# Fitting a Minibinder to a PadR Family Regulator

The target was a PadR family transcriptional regulator from Planctomycetota, or possibly one domain of it.

Target sequence: MPPRMADKLERDLSVGTAWLVVLAVIAGADEAIHGYEIARRLADDAPEGLSFKQGTLYPMLRAMEADGLIRSSLVPSTEGPARKCFVLTPDGRRVLSAWTDTWRRTSRWVNRIVGGLDAGR

Starting minibinder, 82 residues: GLDEYIAFFRRRPGDLGPAFRRVLAVLEAARDVPDASTPERRAILAAALKLAQDFEAARDGLSDEDHNLLFMIAFYFYERLQ

Backbone model:
Amino acid sequence: MPPRMADKLERDLSVGTAWLVVLAVIAGADEAIHGYEIARRLADDAPEGLSFKQGTLYPMLRAMEADGLIRSSLVPSTEGPARKCFVLTPDGRRVLSAWTDTWRRTSRWVNRIVGGLDAGR
Amino acid sequence: GLDEYIAFFRRRPGDLGPAFRRVLAVLEAARDVPDASTPERRAILAAALKLAQDFEAARDGLSDEDHNLLFMIAFYFYERLQ
């Protein structure tokens, strides 16, 4: 069966906003967040029928750390392997703020265009 | 490191099942390949990464500890493929 067009659009938007969403999830944690927990929160909040491709989170986290946007650490565990945790750097917080502003302006513009269709048609 | 993750896999309680045993076998094969940059090592590491990701995606019957172990393993292999 061909995929629904709405699912395709949601995937395309998720790809275009992936770094913003990942940074926002990390910033939303009160403390350093475990890598597994990032994946879980992305899956829980994803639009129906869509999740971030599991193979893309690790490259994004690695690239964000290489770009200086996040910092990782190993937190010891008595029951299993150490947990890899992530936190935003000061640069990461600045980038998140700027990208959030851009998204807000873009979404307001899109909503005005789409809302005109609903209201004035 | 890889040796540490293999040790945690082996100490995991209960029946590992065929999928867990396959992941362990691939981890052990990856440990035994000493040349970090050869195409053969890259192929083994890529196969190990894919297997760990596929197993994590199944998620059936996995504890939070198992999910973290698989996340750490996948991250380890991803870093080595660079």

The site on the target combined helical residues (G35, Y36, Q54, G55, Y58, P59, L61 and R62), strand residues (L74, R83, K84 and F86) and loop residues (H34, S77 and E79 through A82). Every structure described here, and every gain or loss, was a computational estimate rather than a measurement.

Each round mutated the incumbent, the best design up to that point. The first incumbent was the starting binder, which could not be placed reliably on the target.

## Round 1: F8R/A74L

With F8R/A74L, the predicted interaction was undermined. The binder exchanged an aromatic ring for a positive charge in helix 1 and gained bulk in helix 4. Neither version had a dependable pose, so contacts could not explain the decline. The starting design stayed.

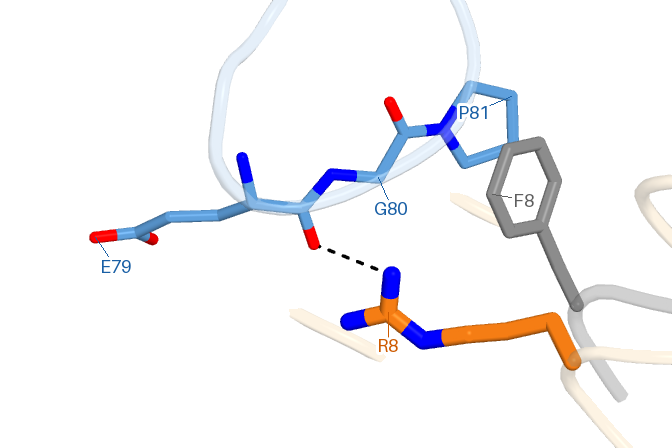
F8R, with the old side chain in gray, the new one in orange, and target residues E79, G80 and P81 in blue. In every panel, a dashed line is a polar contact in that particular model; a bond that most other predictions lack is treated as absent in the text.

## Round 2: M72T

When M72T was put into the binder, predicted affinity rose sharply. A defined complex emerged, in which T72 on helix 4 lay against target R83 and K84 and hydrogen-bonded to the K84 backbone. Threonine is shorter than methionine and carries a hydroxyl, which probably suited a close approach to this strand. The variant became the incumbent.

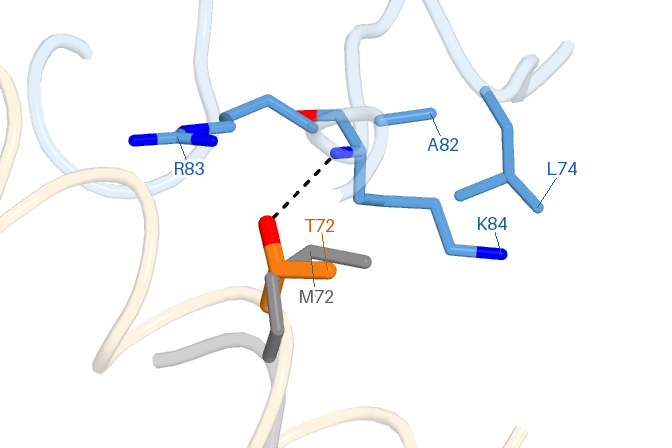
M72T beside target L74, A82, R83 and K84.

## Round 3: Q53T/E56N

When Q53T/E56N was introduced, modelled binding improved. On binder helix 3, Q53 had rested against target Y58; T53 kept that contact, hydrogen-bonded to the tyrosine and also touched target Q54. Binder E56 had only grazed target Y36, A39 and Y58, whereas N56 settled against Y36.

Elsewhere, binder Y5 gained packing and a backbone hydrogen bond at target A82, while binder T72 lost its packing with target R83. Shorter, neutral side chains may have fitted the target's tyrosines better, though neither mutation was tested alone. Both were carried forward.

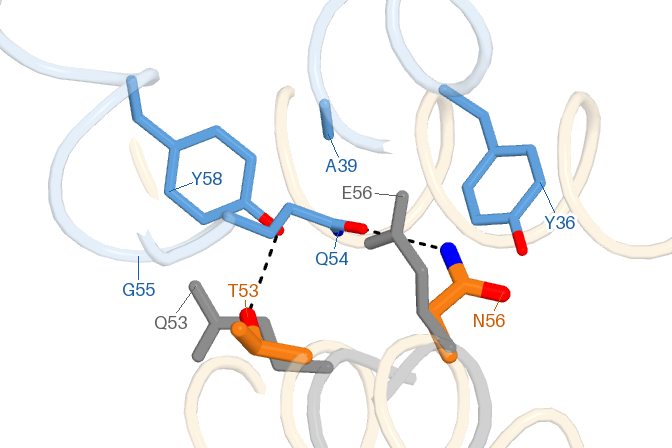
Q53T/E56N with target Y36, A39, Q54, G55 and Y58.

## Round 4: F71H

The computed verdict on F71H was strongly detrimental. On binder helix 4, F71 had nestled among target G35, Y36, Q54, L57 and Y58, and histidine no longer reached Q54 or L57. Binder T53 lost its hydrogen bond to target Y58, and binder F75 its contact with target R62, although binder N68 gained a hydrogen bond to target H34. The smaller, more polar ring apparently filled the space poorly, and F71 was retained.

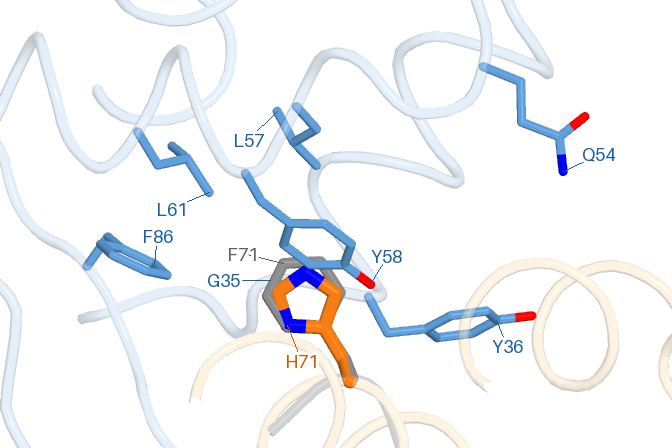
F71H among target G35, Y36, Q54, L57 and Y58.

## Round 5: F8L/F71L

Owing to F8L/F71L, the predicted interaction was severely undermined. Binder F8 had covered the target loop at E79, G80 and P81, while F71 had occupied the target's helical patch. With leucines at both positions, no reliable pose remained. Hydrophobicity alone seemed insufficient to replace at least one of these flat rings, and the incumbent stood.

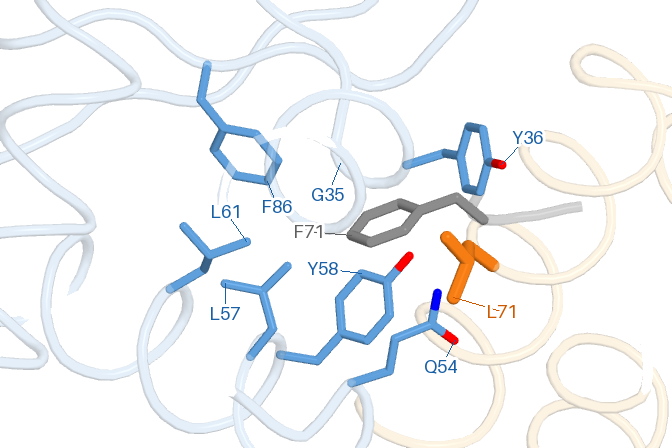
F71L with target G35, Y36, Q54, L57 and Y58.

## Round 6: F8Q/T53S

Putting F8Q/T53S into the binder lowered its expected affinity. Q8 still met target G80 and P81 but lost target E79. S53 preserved the hydrogen bond to target Y58 without threonine's packing against Q54 and Y58, and binder F75 parted from target R62. Both mutations removed nonpolar surface, so either could have been responsible. Neither was kept.

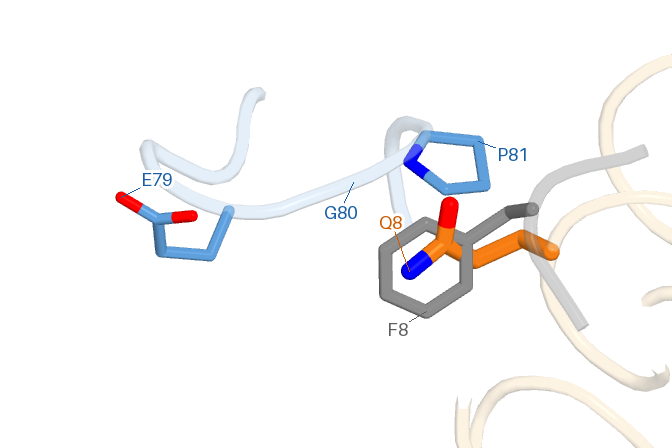
F8Q beside target E79, G80 and P81.

## Round 7: L69M/E79Y

When L69M/E79Y entered the incumbent, modelled binding declined steeply. On binder helix 4, L69 had leaned on target P81 and R83, and E79 on target R62. The variant could not be placed with confidence and was discarded. Removing an acid beside an arginine was a plausible cost, but it could not be separated from that of the more flexible methionine.

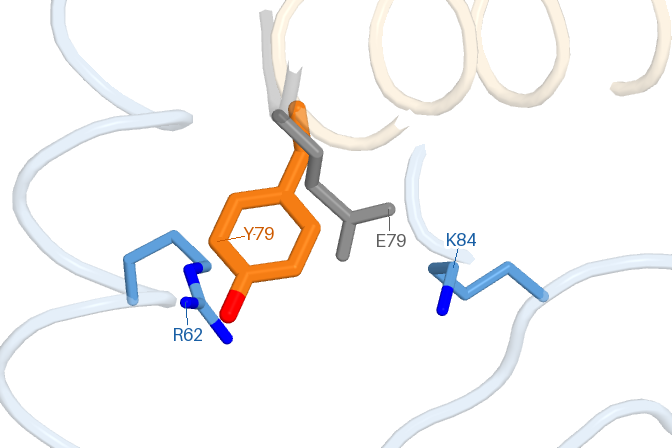
Binder E79Y laid onto the earlier design's pose, near target R62 and K84.

## Round 8: F71Q/F75N

The F71Q/F75N variant was predicted to be highly detrimental. Binder F75, a helical turn from F71, had contacted target Y58, L61, R62, K84 and F86, spanning the helical and strand parts of the site. Replacing both rings with polar amides left no credible pose, probably because it stripped away the hydrophobic center of the interface. Both phenylalanines stayed.

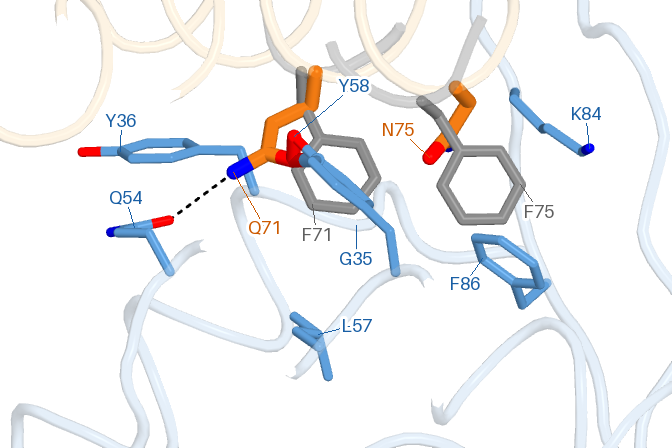
F71Q/F75N with target G35, Y36, Q54, L57, Y58, K84 and F86.

## Round 9: P13F

P13F reinforced the predicted interaction. Neither residue at this position in binder helix 1 made lasting contact with the target, so the contacts did not explain the gain. Removing proline may have steadied the helix by restoring a backbone hydrogen-bond donor. The mutation joined the incumbent.

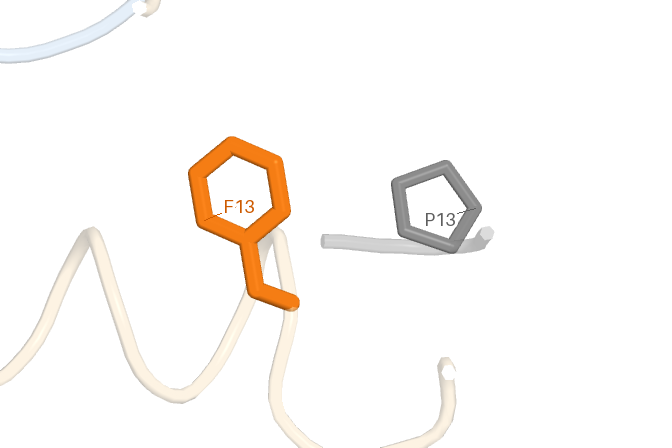
P13F, with the old binder laid onto the new pose and no target residue near enough to draw.

## Round 10: N56E/F75D

With N56E/F75D in the binder, predicted affinity fell sharply. D75 formed salt bridges with target R62 and K84 and still touched Y58, but gave up the ring's packing against L61, K84 and F86. The restored binder E56 only brushed target Y36. Binder T53 lost its hydrogen bond to target Y58, while binder F71 gained contact with target F86. The new charge pairs apparently could not repay the combined losses, and the variant was dropped.

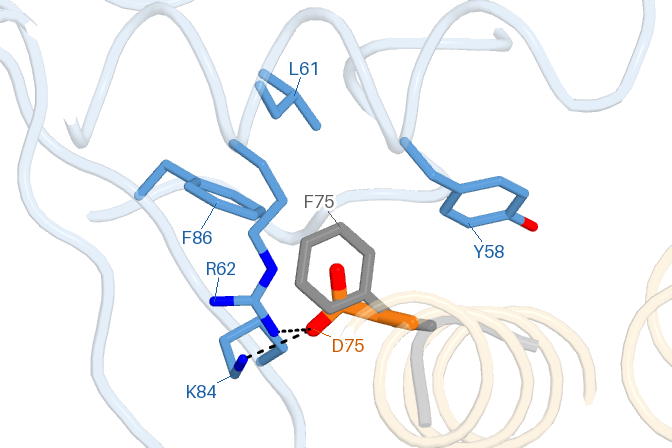
F75D among target Y58, L61, R62, K84 and F86.

## Round 11: L51I/E79D

On introduction of L51I/E79D, computed binding improved. In the incumbent, binder E79 had only skimmed target R62 and K84; the shorter D79 formed a salt bridge with R62. Position 51, on binder helix 3, had no persistent target contact before or after. The better-placed carboxylate offered the more visible explanation, although an internal effect of isoleucine remained possible. Both mutations were adopted.

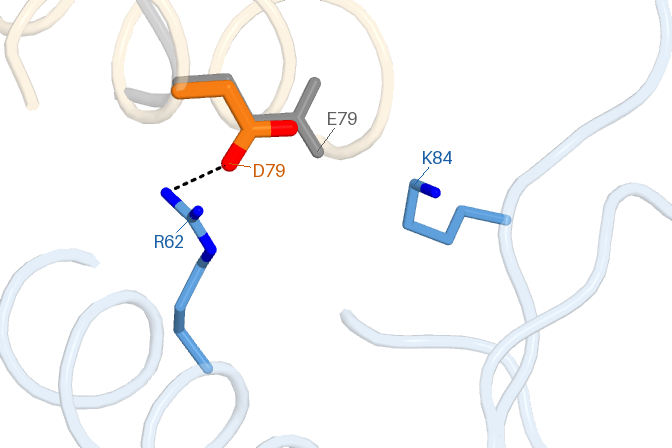
Binder E79D beside target R62 and K84.

## Round 12: F71V

For F71V, the computed verdict was severely detrimental. Valine kept contact with target G35 and Y36 but fell short of Q54 and Y58. Binder T53 again lost its hydrogen bond to target Y58, and binder N56 its packing with target Y36. As with histidine, the loss spread to neighbors, suggesting that the phenyl ring also helped seat helix 3. The incumbent was unchanged.

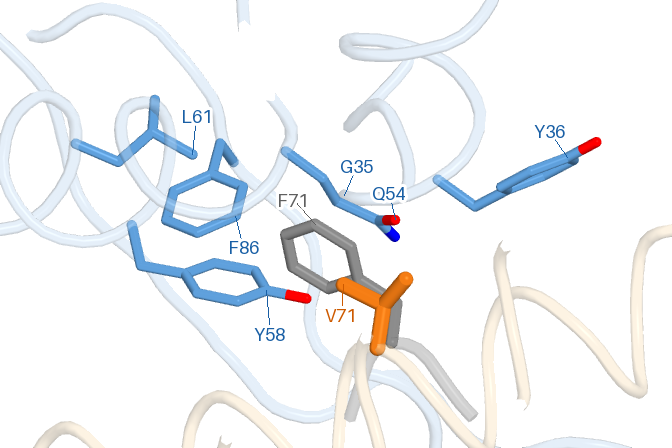
F71V among target G35, Y36, Q54 and Y58.

## Round 13: L69S/Y76K

Because of L69S/Y76K, the modelled interaction weakened. Binder L69 had fitted against target P81 and R83, whereas serine scarcely reached R83. Binder position 76 made only glancing contact with target L74, whether as tyrosine or lysine. Binder E65 also traded its salt bridge with target R83 for a hydrogen bond to target T78. These changes pointed toward the lost leucine without isolating it, and the pair was set aside.

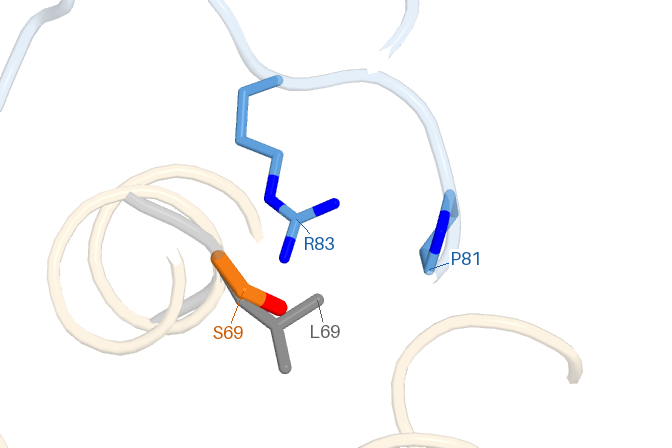
L69S beside target P81 and R83.

## Round 14: E65D/F75K

When E65D/F75K went into the binder, expected affinity dropped steeply. On helix 4, E65 had made a hydrogen bond to target S77, plus a salt bridge and a backbone hydrogen bond to target R83. The shorter D65 hardly met R83. Binder K75 lay against target Y58 and L61, losing the ring's contacts with K84 and F86.

The pose shifted, breaking the packing of binder Y5 and N68 with target A82 and R83, respectively, and the hydrogen bond from binder T72 to target K84. Both the acid's reduced reach and a positive charge near target R62 and K84 may have contributed. The variant was rejected.

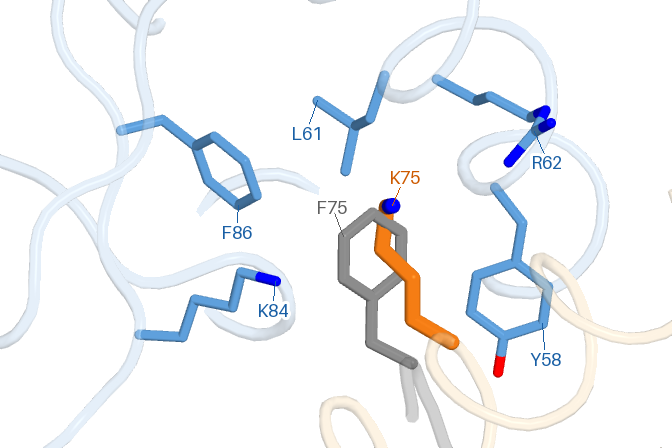
F75K with target Y58, L61, R62, K84 and F86.

## Round 15: L69Y/D79Y

Introducing L69Y/D79Y caused a large decline in predicted binding. Binder L69 had adjoined target P81 and R83, and binder D79 had paired with target R62, but the variant had no trustworthy pose. Tyrosine may have crowded the target loop from position 69, and it removed the charge at position 79. The effects could not be separated, and the incumbent held.

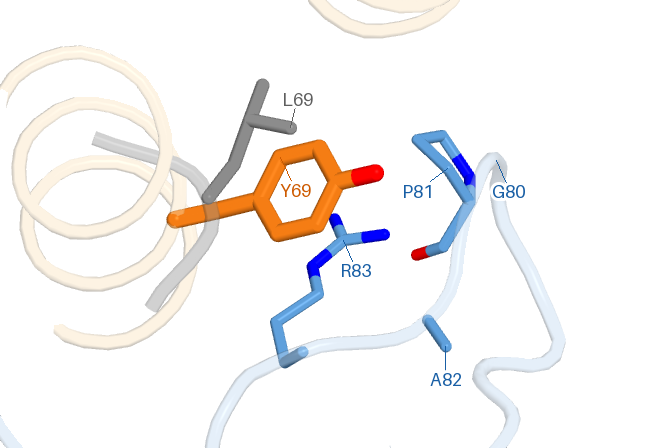
L69Y laid onto the earlier design's pose, near target G80, P81, A82 and R83.

## Round 16: H67I/Y76A

The H67I/Y76A variant was computed to be strongly detrimental. On binder helix 4, H67 had rested on target Y36, while Y76 had only grazed target L74. No dependable pose survived the change. Histidine may have suited the target tyrosine, or binder Y76 may have mattered more than its light contact suggested. Neither mutation was retained.

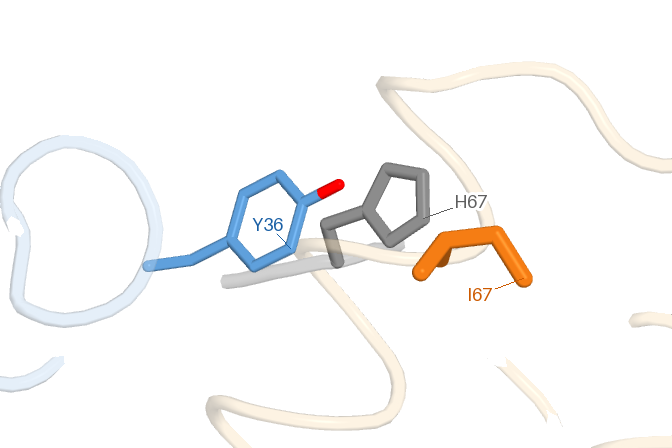
H67I laid onto the earlier design's pose, beside target Y36.

## The resulting design

The best design carried P13F/L51I/Q53T/E56N/M72T/E79D. It had a confidently modelled interface and was predicted to bind far better than the start.

Final sequence: GLDEYIAFFRRRFGDLGPAFRRVLAVLEAARDVPDASTPERRAILAAALKIATDFNAARDGLSDEDHNLLFTIAFYFYDRLQ

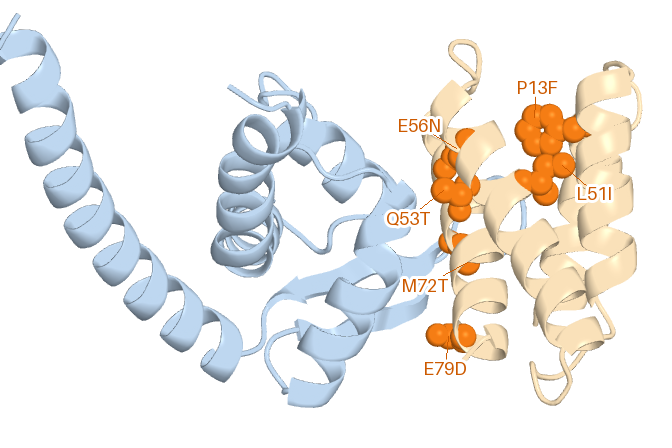
The whole final complex, with the target in pale blue, the binder in pale orange, and side chains that differ from the start as orange spheres.

## What the target wanted from a binder

The predictions favored an aromatic center on binder helix 4, with F71 against target G35, Y36, Q54 and Y58, and F75 against target Y58, K84 and F86. Beside it, they favored a small, hydroxyl-bearing T72 at the backbone of target K84. Single mutations supported positions 71 and 72; the case for F75 rested on paired changes.

Around that center, also on paired evidence, the favored binder placed F8 and L69 against the target loop at P81, compact neutral T53 and N56 beside target Y58 and Y36, and H67 against target Y36. Its acids appeared matched to distance, with glutamate at 65 for target R83 and aspartate at 79 for target R62.

The predictions disfavored variants that shrank or charged the central rings, put serine or tyrosine at binder position 69, or replaced the acid at 79 with tyrosine. A new salt bridge accompanied a predicted gain when it supplemented the aromatic packing, but not when it took its place.